Editing a minibinder against archaeal ribosomal protein eL31

The binder covers a surface of strand, helix and loop on eL31, a protein of the archaeal large ribosomal subunit. This patch mixes positively charged arginines with threonines and nonpolar side chains.

Target sequence: MEKTTAKKEKKETKVKYTIPLRAAFGAKRNKRANKAVNIVNEFLLRHTKATEIKLDASLNETLWKRGIQKPPRRVTVEVVRDGDKVTASLA

Starting binder, 76 residues: PSELARELLRKVPYVESTEELFNMMDMMEAYLRRVGDYRRLRELERIYKESEEAMMEDPQGSLPENAKRFFAFLQQ

This is the structural model for those sequences.
């Protein structure tokens, strides 16, 4: 059952996006990591056309890794589709 | 052109990802800031912003355009 899906795995291919986060640095220092998360969500909603975005724990951890005031300048994510939902993880 | 610019000119045509391209731009930005070439730094900032905008509009297809824009900058 699980071995049948080579073609499906290619349709569910891990699409990579590099998402610039420099706009988050325009937010107040105590909100920059939260703004970065919002940027990622809005980006993925726009370009995947999904109705729901889930950010994996690894991705969330990266966005908050340096504390609330120092999100990374950009992040590269892998996105896996499941119908109208996508899950994004750190690439 | 600087030694960094020459190295990047060799690499940019073979860049395979947007992340790799922006890392190269980061290297050039750091260099220009270190040597105090603020005229070129301002031009690089414009190139960087245009590349981010193109990537936000077409994440999967903007790499060639962004690479060409950076390559042209490096040739100056």

All structures and outcomes here are computed rather than measured, so real binding may differ. Every edit is to the binder, and each design is built from and compared with the current lead, the best design so far.

1. Q: What does Glu57→Met/Pro59→Ala do to the starting binder?
A: Predicted affinity decreases. Glu57 forms a salt bridge with target Arg46, while Pro59, in a loop, rests against target Tyr17, Phe43 and His47. Without that charge and ring, the binder has no reliable placement, though neither edit can be blamed alone.

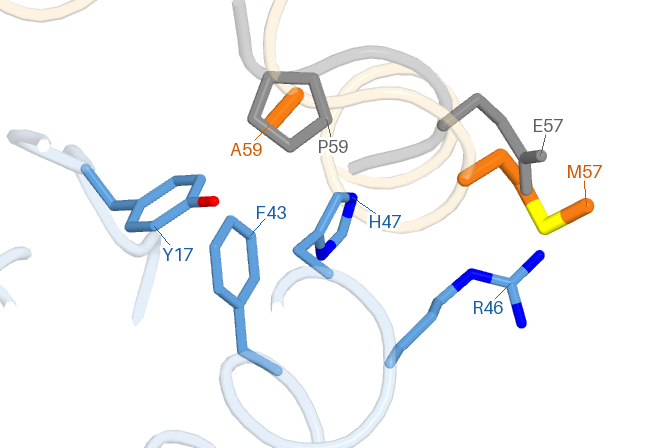
Glu57→Met/Pro59→Ala, with old side chains gray, new ones orange, and target Tyr17, Phe43, Arg46 and His47 blue. Throughout, dashed lines are the polar contacts of just the one model drawn; the text follows the consensus of the predictions, so the two can differ.

2. Q: How does Glu19→Asn/Asn23→Tyr, in helix 2, fare?
A: The predicted effect is neutral, and the start remains the current lead. Position 19 switches its hydrogen bond from target Thr76 to target Arg74. This may compensate for position 23, where tyrosine only grazes the same arginine that Asn23 hydrogen-bonds.

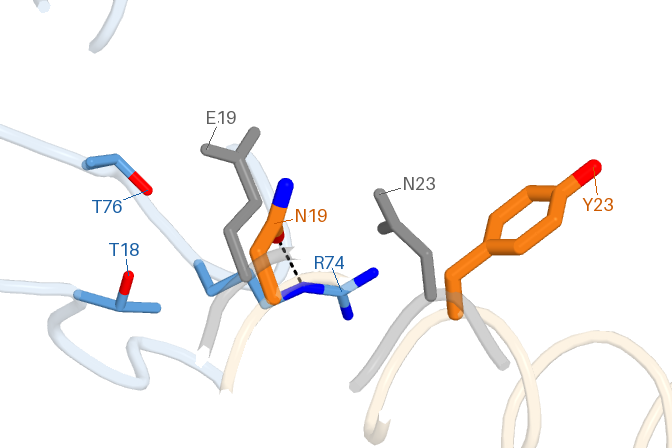
Glu19→Asn/Asn23→Tyr beside target Thr18, Arg74 and Thr76.

3. Q: What follows from Met55→Phe in helix 3?
A: Predicted affinity decreases sharply. Methionine fits against target Thr18, Pro20 and Phe43, whereas the variant's position is uncertain. A rigid aromatic ring may be too bulky here.

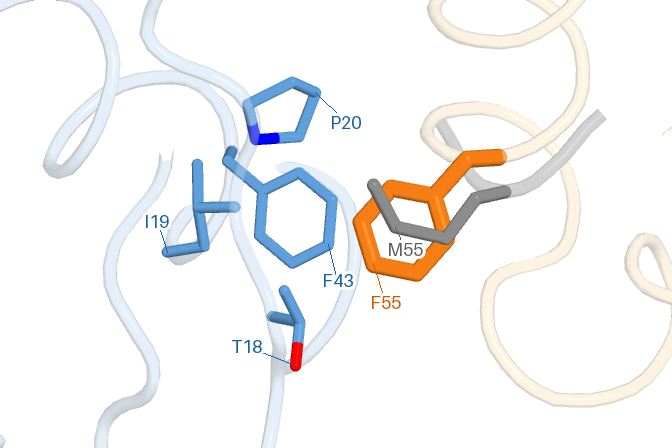
Met55→Phe with target Thr18, Ile19, Pro20 and Phe43.

4. Q: What about Glu52→Phe, one turn earlier?
A: It is computed to be strongly unfavorable. Glu52 lies against target Pro20 and pairs with target Arg22. Phenylalanine cannot make that salt bridge, which may explain why no convincing complex emerges.

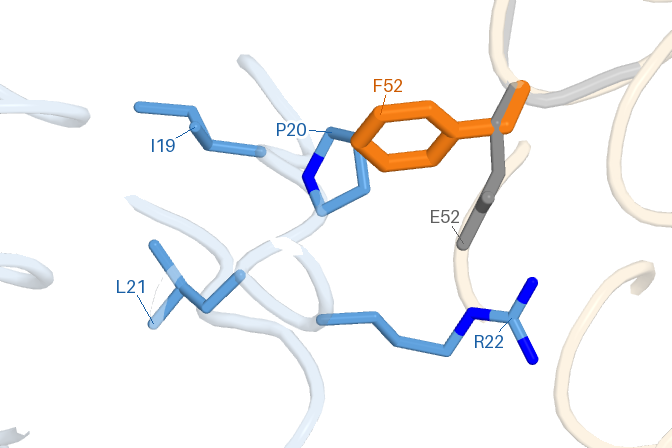
Glu52→Phe, overlaid on the earlier pose, with target Ile19, Pro20, Leu21 and Arg22.

5. Q: How does the loop respond to Pro59→Phe?
A: Predicted affinity hardly changes, so proline stays. Phenylalanine keeps proline's partners, reaches target Thr18 and adds a backbone hydrogen bond to target His47. Binder Met55 and Met56 gain backbone hydrogen bonds too, but Met55 loses contact with target Phe43. One ring apparently substitutes for the other.

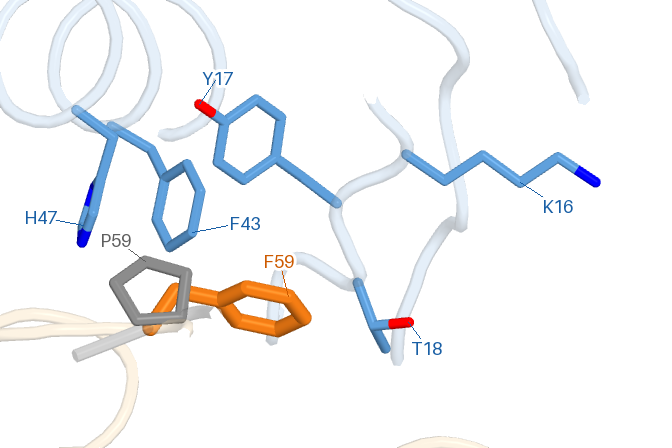
Pro59→Phe with target Lys16, Tyr17, Thr18, Phe43 and His47.

6. Q: And to Pro59→Thr?
A: The predicted effect is negative, and the binder's placement becomes unclear. Small, polar and branched at its beta carbon, threonine probably fits the target's aromatic cluster less well than proline.

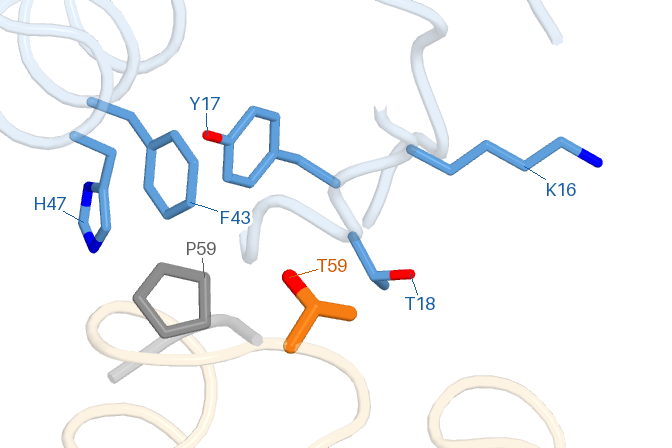
Pro59→Thr with target Lys16, Tyr17, Thr18, Phe43 and His47.

7. Q: What does Asn23→Tyr/Gln60→His do?
A: Predicted affinity increases, making this the current lead. In the loop, Gln60's hydrogen bond to the target Lys16 backbone gives way to histidine lying against target Tyr17. Position 23 loses its bond to target Arg74 and has no lasting partner. Binder Glu52 settles against target Arg22, while binder Met55 leaves target Phe43. Contact between rings plausibly helps, but neither edit is tested alone.

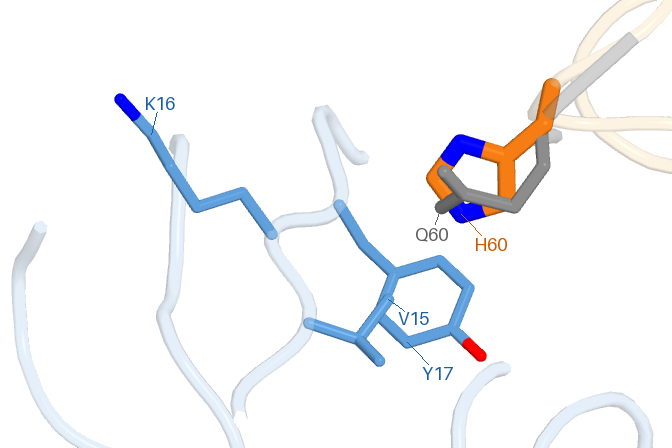
Gln60→His beside target Val15, Lys16 and Tyr17.

8. Q: How does Tyr48→Arg, in helix 3, compare?
A: The predicted effect is strongly negative, with no dependable bound arrangement. Tyr48 leans on target Arg22 and hydrogen-bonds to target Arg74. Another positive charge between them would probably be repelled.

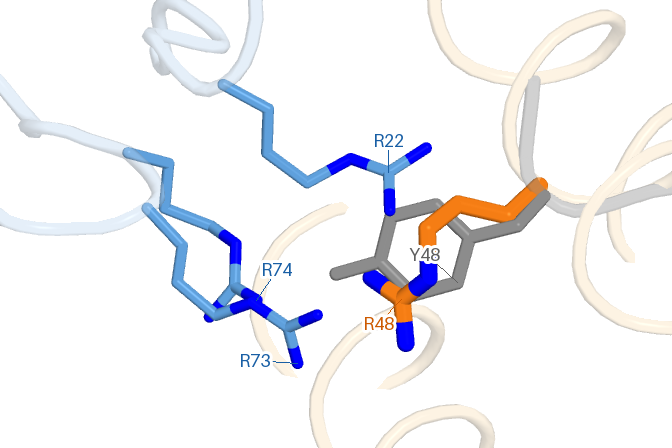
Tyr48→Arg, overlaid on the earlier pose, with target Arg22, Arg73 and Arg74.

9. Q: What happens with Pro59→Ile?
A: Predicted affinity decreases greatly, and the complex is no longer well defined. Being nonpolar seems insufficient beside target Tyr17, Phe43 and His47. Isoleucine shares threonine's beta branch, which may suit this loop poorly.

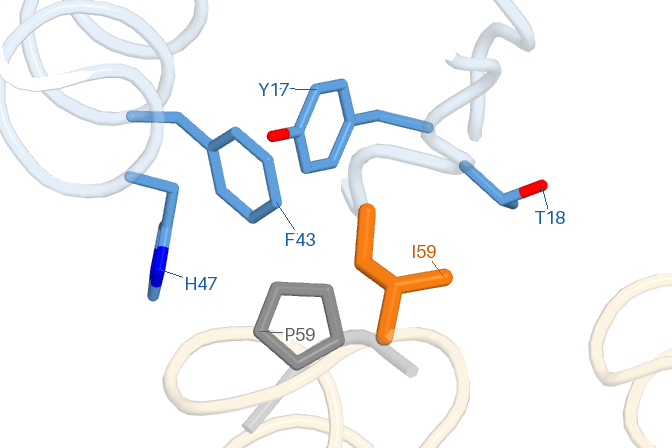
Pro59→Ile, overlaid on the earlier pose, with target Tyr17, Thr18, Phe43 and His47.

10. Q: What is the effect of Glu45→Lys in helix 3?
A: It is computed to be unfavorable. Reversing the charge removes a salt bridge to target Arg22, and lysine finds no stable partner. Binder Tyr48 and Glu52 also lose their packing against that arginine, losses that apparently outweigh binder Met55 regaining target Phe43.

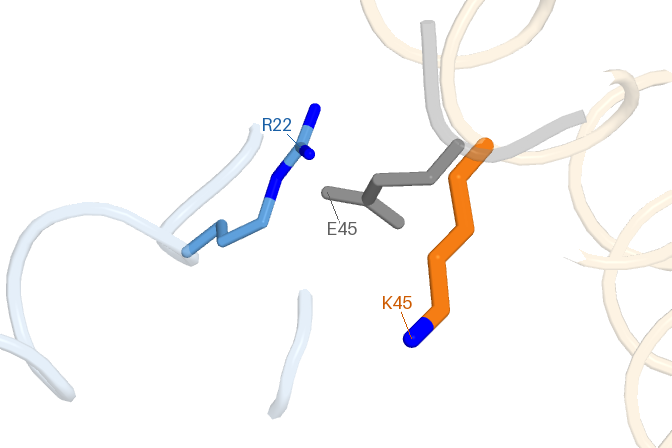
Glu45→Lys beside target Arg22.

11. Q: What comes of Glu19→Thr/Asp26→Glu in helix 2?
A: The predicted effect is negative. Glu26 preserves the salt bridges to target Arg73 and Arg74, but Thr19 loses the hydrogen bond to target Thr76. Binder Thr18 parts from target Thr18, and binder Glu45 from target Arg22. Either edit could be responsible.

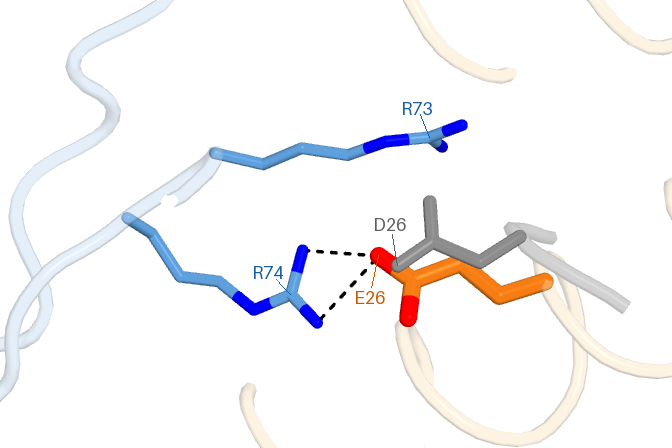
Asp26→Glu with target Arg73 and Arg74.

12. Q: How does Glu57→Tyr, late in helix 3, fare?
A: A large decrease in affinity is predicted, and the binder cannot be placed reliably. Uncharged tyrosine cannot keep the salt bridge to target Arg46. As design 1 also suggests, this charge pair probably matters.

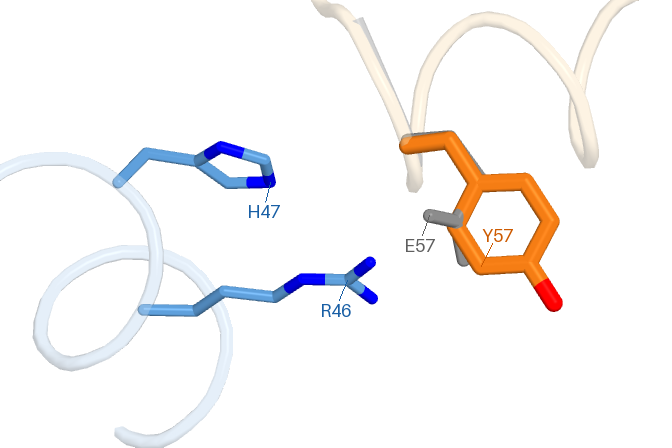
Glu57→Tyr beside target Arg46 and His47.

13. Q: What does Tyr48→Ile do?
A: The predicted effect is positive, and this becomes the current lead. Isoleucine only brushes tyrosine's partners, target Arg22 and Arg74. However, binder Glu52 gains a salt bridge to Arg74, and binder Lys49 meets Arg22, which loses its bridge to binder Glu45 and its packing with Glu52. The smaller, uncharged side chain may give both arginines room to reach Glu52.

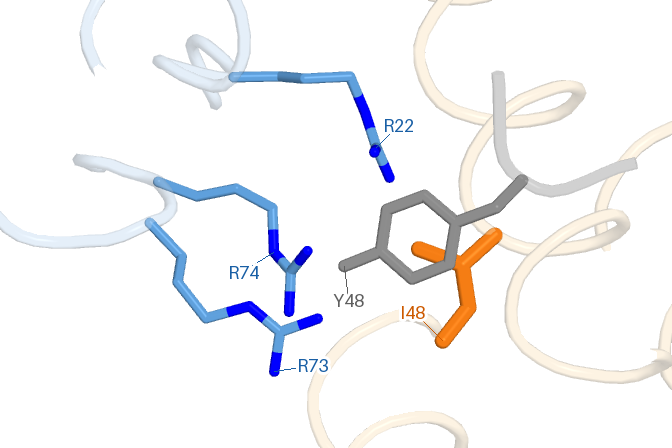
Tyr48→Ile with target Arg22, Arg73 and Arg74.

14. Q: What follows from Glu52→Asn?
A: It is computed to be highly unfavorable, leaving no trustworthy complex. Glu52 now bridges target Arg22 and Arg74 while touching target Pro20. Shorter, neutral asparagine fares poorly as phenylalanine does, pointing to a need for glutamate's charge and perhaps its reach.

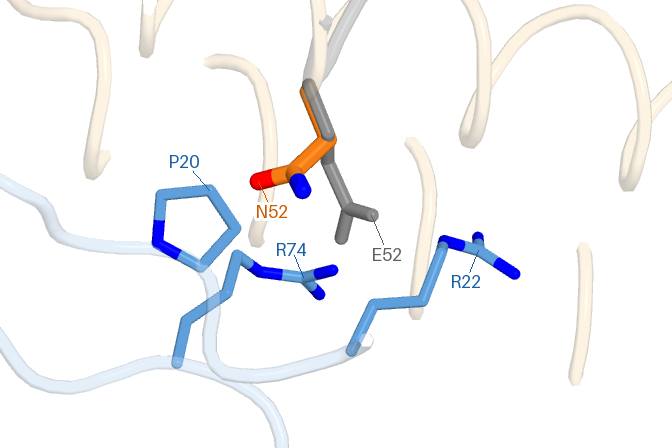
Glu52→Asn, overlaid on the earlier pose, with target Pro20, Arg22 and Arg74.

15. Q: How does Lys49→Glu, in helix 3, compare?
A: Predicted affinity is about the same, and lysine stays. Both side chains rest against target Arg22, and glutamate forms no salt bridge, so this contact seems indifferent to charge.

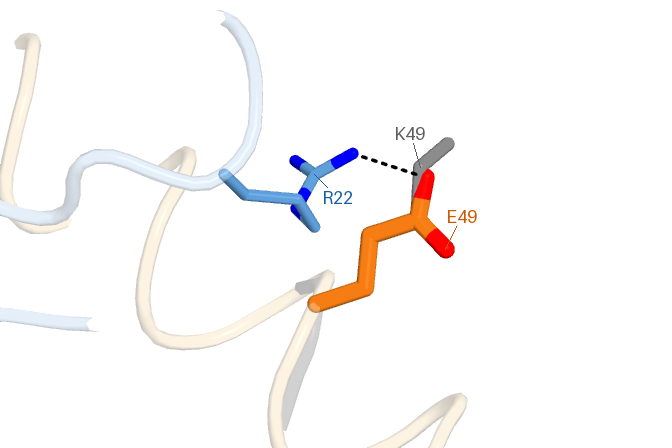
Lys49→Glu beside target Arg22.

16. Q: What happens with Pro59→Val?
A: The predicted effect is strongly negative. Proline's fit against the target's aromatic cluster gives way to an uncertain placement. Valine joins threonine and isoleucine in suggesting that beta branching is poorly tolerated here.

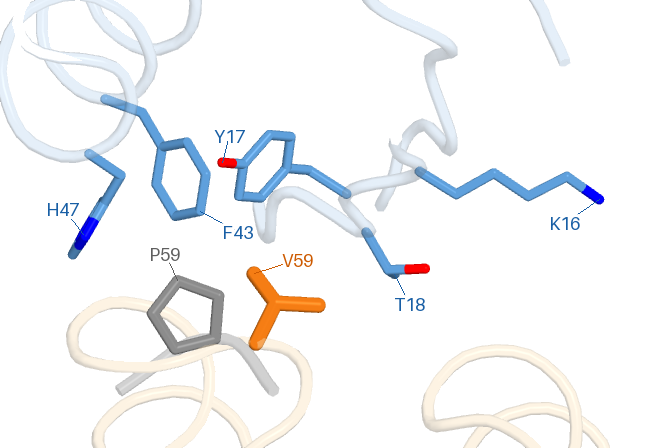
Pro59→Val, overlaid on the earlier pose, with target Lys16, Tyr17, Thr18, Phe43 and His47.

17. Q: What about Glu45→Arg?
A: It is computed to be roughly neutral and is not kept. Glu45 now scarcely reaches target Arg22, and arginine makes no lasting contact. Unlike in design 10, there is no salt bridge to lose, which probably explains the difference.

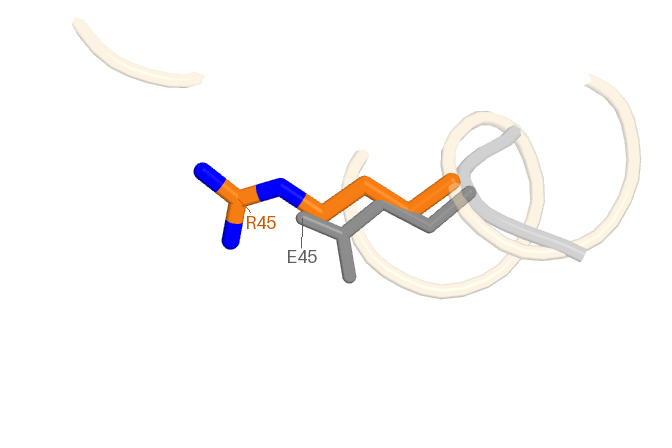
Glu45→Arg, with no target residue close enough to draw.

18. Q: What does Met55→Val do?
A: Predicted affinity increases greatly, and the edit is kept. Methionine touches target Thr18 and Pro20, but valine touches only Pro20, so contacts alone do not explain the gain. Given phenylalanine's result, a compact side chain may let the helix seat more comfortably.

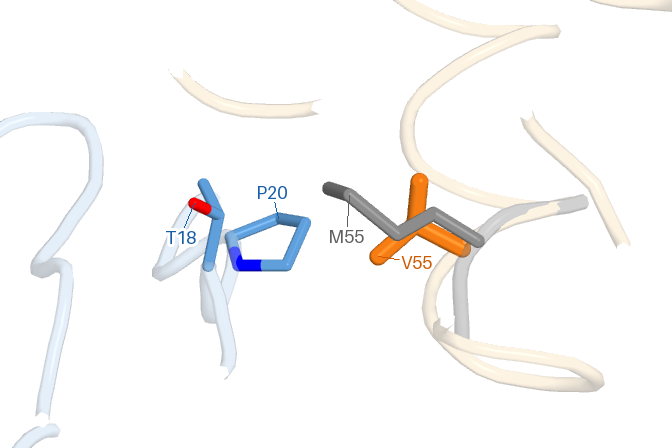
Met55→Val with target Thr18 and Pro20.

Design 18 is the best overall, carrying Asn23→Tyr/Tyr48→Ile/Met55→Val/Gln60→His. Its interface is confidently modelled, and its predicted affinity is far above the start's.

Final sequence: PSELARELLRKVPYVESTEELFYMMDMMEAYLRRVGDYRRLRELERIIKESEEAVMEDPHGSLPENAKRFFAFLQQ

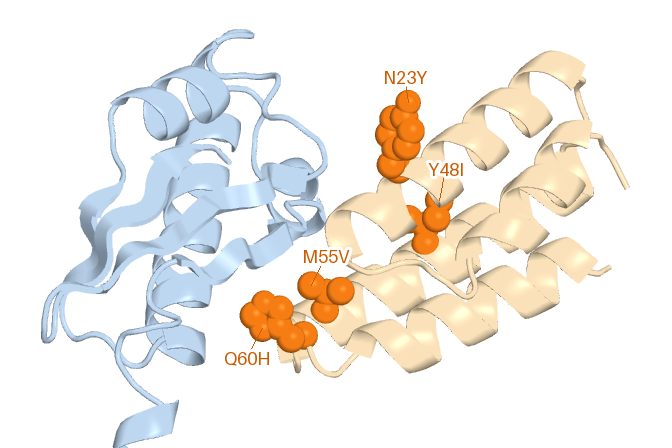
The final complex, with the target pale blue, the binder pale orange and side chains that differ from the start as orange spheres.

The predictions favor a binder that meets this target's arginines with acidic side chains. Binder Glu52 pairs with target Arg22 and Arg74, and binder Glu57 with target Arg46. From helix 2, Asp26 bridges target Arg73 and Arg74, and Glu29 bridges target Arg73, though removing these two charges is untested.

Around target Pro20 and Phe43, the favored arrangement is a compact valine at binder position 55 beside Met56. Binder position 48 does best with isoleucine, modest in size and uncharged. In the binder's loop, proline or phenylalanine at 59 suits the aromatic cluster, while His60 in the final model both touches target Tyr17 and hydrogen-bonds to the target Lys16 backbone.

In the binder, the predictions argue against removing the charge at 52 or 57, a bulky ring at 55, beta branching at 59 and arginine at 48. A positive charge at 45 appears costly only when it displaces a salt bridge.